# Editing a nanobody against a Brevibacillus SLH domain-containing protein

The nanobody in this study covered a mostly helical surface of an SLH domain-containing protein from Brevibacillus, a patch where nonpolar side chains lay among acidic residues and lysines. All structures and outcomes here were computed predictions about the interface, and none came from an experiment.

Target sequence: MGKYGDTALMTMKLVESQEASSPLEAWERASIHMFGAGTASQKKGCPKSAFFGLCEEGFVRGIEPGSYTTSVDNKAYALQAVEWLKKNPSLSPKPTQLWKALHIPKSHNNQMDVVLSLWNHGYIDR

Starting nanobody: EVQLVESGGGLVQAGGSLGLSCSASGLTGSILISGWYRQAPGKQREFVARIFSGGITNYADTVKGRFTISRDNAKNTVYLQMNSLKPEDTAVYYCSSLISNSGRYWGQGTLVTVSS

Residues are numbered sequentially along each chain, not by an antibody scheme. In the starting model, the binder's CDR1 residues Leu32 and Ile33 met the target around Ala76. In CDR2, Phe52 rested against target Leu79, Gln80 and Glu83, and Ile56 against target Trp84 and Lys87. CDR3 hydrogen-bonded to target Asp73, and its Arg104 formed a salt bridge with target Glu57. Each step was compared with the parent sequence, meaning the best design up to that point.

Step 1. R50I, in CDR2, was predicted to be deleterious. Binder Arg50 had only grazed target Glu57 and Phe59, yet with isoleucine there the nanobody could not be placed reliably. Losing a positive charge near the glutamate may have mattered, though such light contacts explained little. Arg50 was retained.

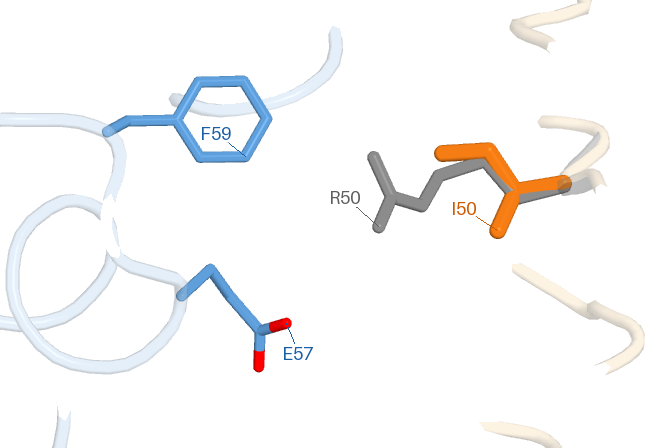
R50I laid onto the parent's pose, with the old side chain in gray, the new one in orange, and target Glu57 and Phe59 in blue. Dashes in these pictures mark polar contacts in a single prediction; only those that persist from model to model count as bonds in the text.

Step 2. L98I and S102I, both in CDR3, were predicted to strengthen binding greatly. Binder Leu98 had lain against target Val72 and Lys75, whereas Ile98 met Glu57 and Leu79. Isoleucine branches closer to the backbone than leucine, which may have suited the surface around Leu79. Binder residue 102 only brushed target Val72 before and after. Elsewhere, binder Gly55 gained a backbone hydrogen bond to target Glu83, and binder Asn101 lost one to Asp73. Neither edit could be credited alone, and both entered the parent sequence.

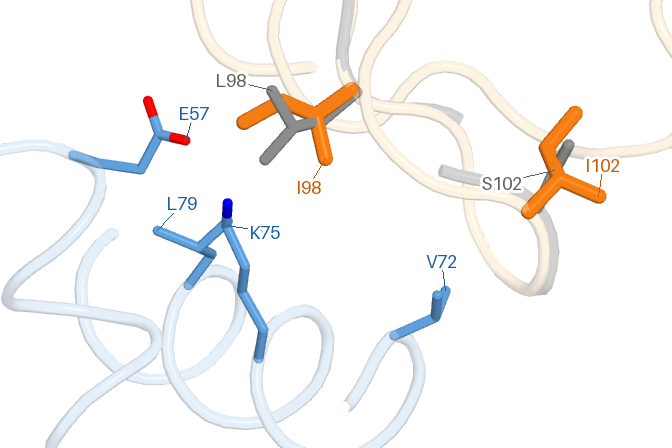
L98I and S102I with target Glu57, Val72, Lys75 and Leu79, the old binder laid onto the new pose.

Step 3. With I56L, in CDR2, predicted affinity was much lower. Binder Ile56 had nestled against target Glu83, Lys86 and Lys87, while leucine exchanged Lys86 for Trp84 in a shifted pose. Binder Leu32 and Ile33 left target Gln80 and Leu79 for Asp73 and Ala76, and binder Arg50 traded its hydrogen bond to the backbone of target Glu57 for a salt bridge. Since the two side chains are equal in size, shape appeared to matter here. The edit was dropped.

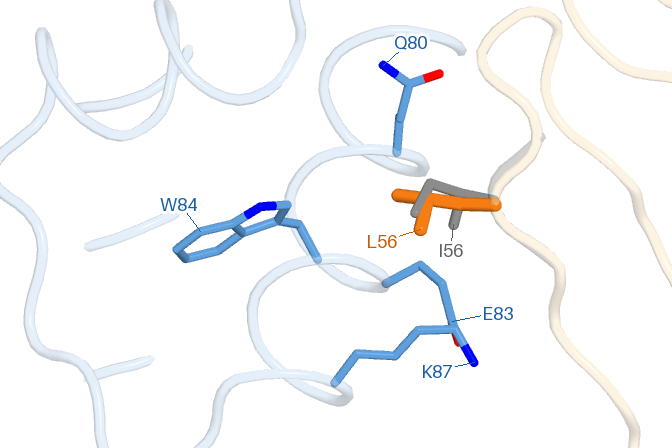
I56L with target Gln80, Glu83, Trp84 and Lys87, the old binder laid onto the new pose.

Step 4. I56K in CDR2 and N101M in CDR3 were together computed to be highly unfavorable, and no dependable pose emerged. Lysine at binder position 56 would have brought positive charge toward target Lys86 and Lys87, a plausible source of repulsion. Binder Asn101 had made only glancing contact with target Val72 and Asp73, but its replacement could also have contributed. The parent sequence stood.

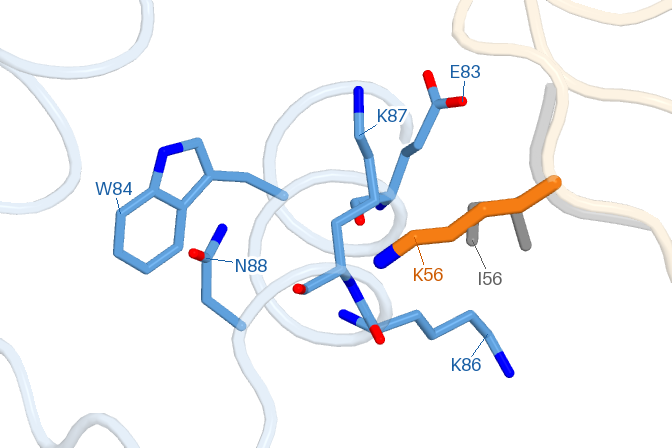
I56K laid onto the parent's pose, near target Glu83, Trp84, Lys86, Lys87 and Asn88.

Step 5. I56N, combined with the reversion I98L, was expected to reduce affinity sharply. The variant had no trustworthy placement on the target. Polar asparagine probably matched the aliphatic stems of target Glu83, Lys86 and Lys87 less well than isoleucine, and leucine may have undone the binder's contact with Glu57 and Leu79. The two effects could not be separated, and both isoleucines stayed.

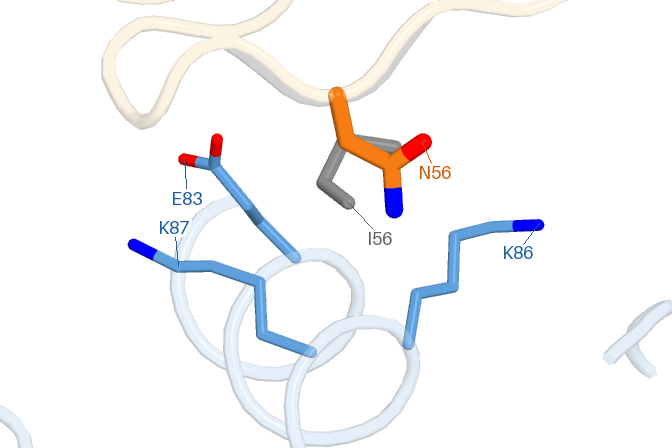
I56N laid onto the parent's pose, beside target Glu83, Lys86 and Lys87.

Step 6. F52S, in CDR2, was predicted to weaken binding severely. In the parent sequence, the ring of binder Phe52 had pressed against target Phe59 and Glu83. Serine instead hydrogen-bonded to target Glu57, with the nanobody in a different pose. One small polar group evidently could not replace a broad aromatic surface, and Phe52 was kept.

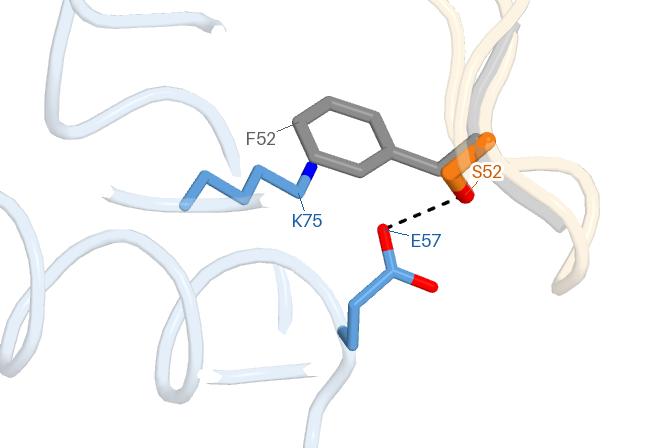
F52S with target Glu57 and Lys75, the old binder laid onto the new pose.

Step 7. The CDR2 edit G54S was computed to be unfavorable. Serine preserved the glycine's backbone hydrogen bond to target Glu83 and added both packing and another hydrogen bond, while binder Ser53 also bonded to that glutamate. However, binder Gly55 lost its backbone bond to Glu83, and binder Ile56 no longer lay against it. The new interactions were apparently worth less than those they displaced, so glycine remained.

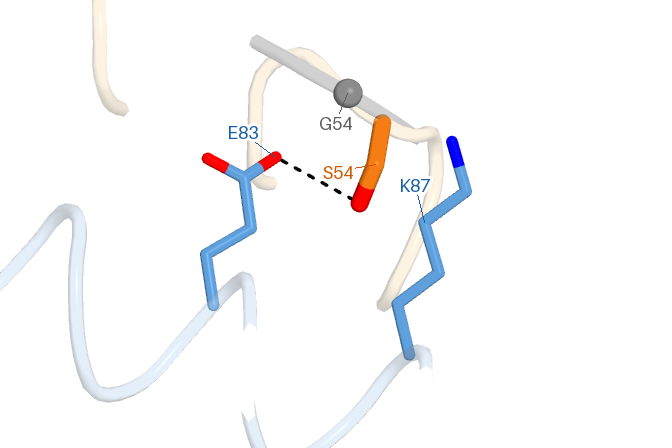
G54S beside target Glu83 and Lys87.

Step 8. I56P was predicted to be strongly deleterious. No reliable complex was modelled, so the fate of the contacts with target Glu83, Lys86 and Lys87 was unknown. Proline has less reach than isoleucine, lacks an amide hydrogen and restricts the backbone, any of which could have disturbed CDR2. The parent sequence was unchanged.

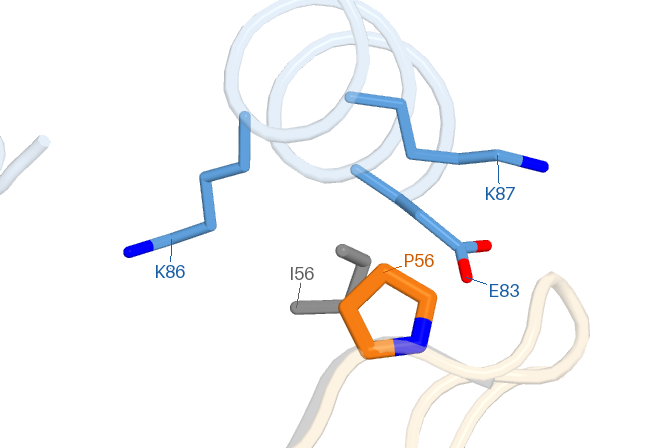
I56P laid onto the parent's pose, with target Glu83, Lys86 and Lys87.

Step 9. Predicted affinity was far lower after I33Y in CDR1 and G103A in CDR3. Binder Ile33 had sat against target Leu79, and binder Gly103 had skimmed Val72, but the variant's position was uncertain. Tyrosine may have been too bulky for its site, or alanine may have constrained CDR3. Neither was carried forward.

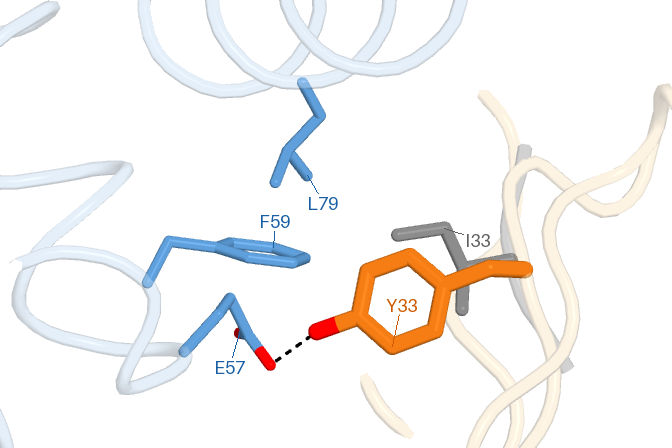
I33Y with target Glu57, Phe59 and Leu79.

Step 10. F52Y in CDR2, paired with I99P in CDR3, was expected to reduce affinity greatly, and the nanobody found no convincing pose. Tyrosine added a hydroxyl to the ring that had met target Phe59 and Glu83, and burying that group can be costly. Binder Ile99 had scarcely reached target Val72, but proline could have reshaped its loop. The cause remained unresolved, and both edits were discarded.

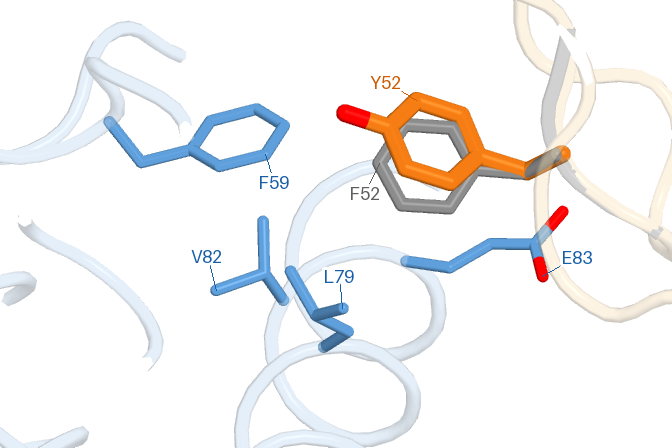
F52Y laid onto the parent's pose, among target Phe59, Leu79, Val82 and Glu83.

Step 11. F52L alone was computed to be very unfavorable. Although leucine kept the position nonpolar, no credible binding arrangement resulted. Taken with the serine variant, this suggested that contact with target Phe59 and Glu83 depended on the size and flatness of the ring. Phe52 again stayed.

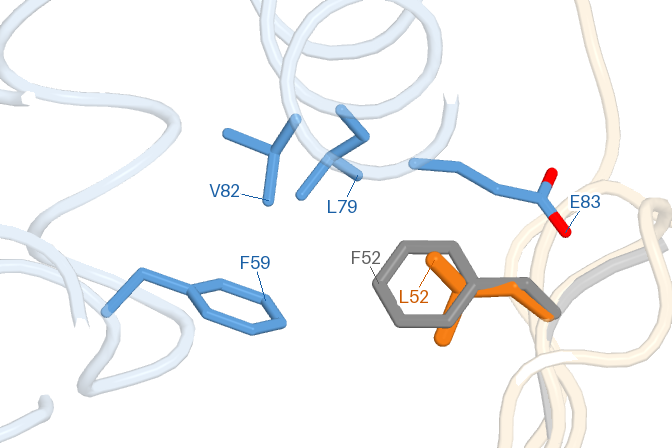
F52L laid onto the parent's pose, among target Phe59, Leu79, Val82 and Glu83.

Step 12. R50F and I98E together were predicted to weaken binding drastically, leaving the pose undetermined. Binder Arg50 had lain against target Phe59 and hydrogen-bonded to the backbone of Glu57, a bond that a phenylalanine side chain cannot make. Glutamate at binder position 98 would have faced the like charge of target Glu57 and the nonpolar Leu79. Either could have done the damage, and neither was kept.

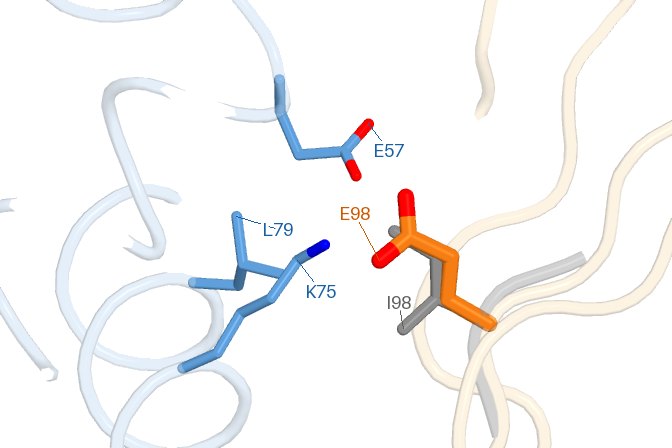
I98E laid onto the parent's pose, near target Glu57, Lys75 and Leu79.

Step 13. N58S, in CDR2, lowered predicted affinity. Binder Asn58 had been in marginal contact with target Phe59 and Lys86, whereas serine lay against Glu83 and hydrogen-bonded to it. The pose moved: binder Leu32 and Ile33 slid from target Gln80 and Leu79 to Asp73 and Ala76, binder Phe52 picked up Leu79, and binder Arg50 lost its bond to the Glu57 backbone. This resembled step 3, suggesting that a local gain had cost a better overall fit. Asn58 was retained.

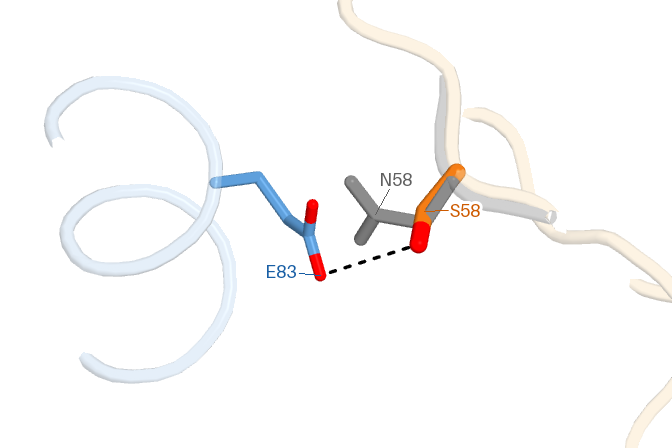
N58S with target Glu83, the old binder laid onto the new pose.

Step 14. L32M in CDR1 and G55V in CDR2 were predicted to be highly deleterious, and the complex could not be modelled with confidence. Binder Leu32 had covered target Ala76 and Gln80, where flexible methionine might have fitted less snugly. Valine might have strained the turn in which binder Gly55 bonded to target Glu83. Neither edit was tested alone, and the parent sequence stood.

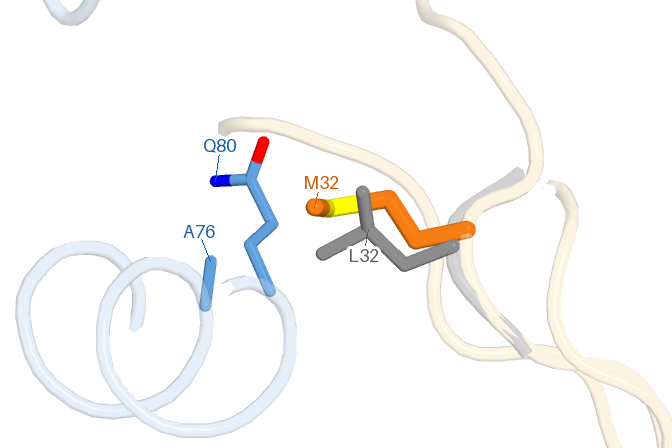
L32M laid onto the parent's pose, beside target Ala76 and Gln80.

Step 15. S100T, in CDR3, was expected to enhance affinity. Neither serine nor threonine made persistent contact with the target, so the contacts did not explain the gain. The added methyl group may have steadied the loop. The edit joined the parent sequence.

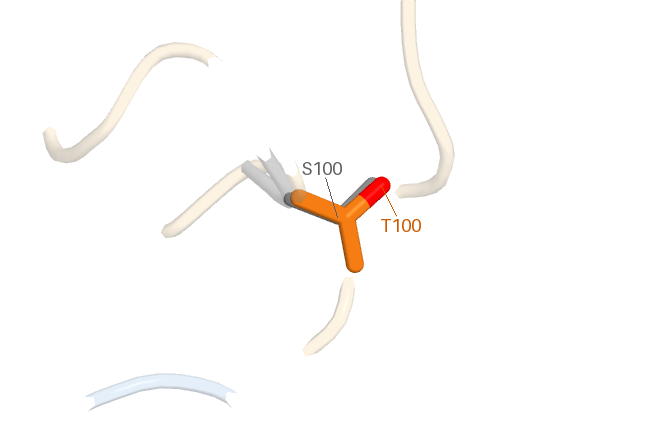
S100T, with no target residue close enough to be drawn.

The best design overall carried L98I, S100T and S102I. Its interface was modelled with confidence, and its predicted affinity was much higher than that of the starting nanobody.

Final nanobody: EVQLVESGGGLVQAGGSLGLSCSASGLTGSILISGWYRQAPGKQREFVARIFSGGITNYADTVKGRFTISRDNAKNTVYLQMNSLKPEDTAVYYCSSIITNIGRYWGQGTLVTVSS

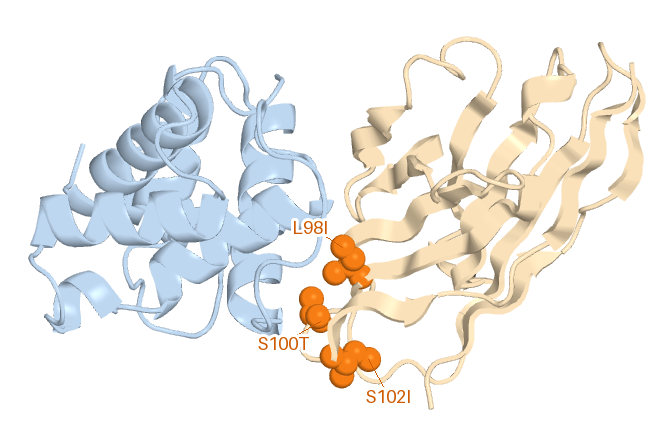
The whole final complex, with the target in pale blue, the binder in pale orange and the side chains changed by L98I, S100T and S102I as orange spheres.

Against this target, the predictions favored closely fitted nonpolar side chains on the binder: phenylalanine at 52 against target Phe59 and Glu83, isoleucine at 56 along target Glu83, Lys86 and Lys87, and Leu32, Ile33 and Ile98 around target Leu79. Polar support came from binder Arg50 and Arg104 at target Glu57, and from the backbone of binder Gly54, Gly55 and Ile56 at target Glu83. In CDR3, the predictions preferred Ile98 and Ile102 as a pair, along with Thr100. They disfavored replacing binder Arg50, Phe52 or Ile56, even with leucine at the latter two, and adding serine hydrogen bonds to target Glu83 at the expense of existing contacts.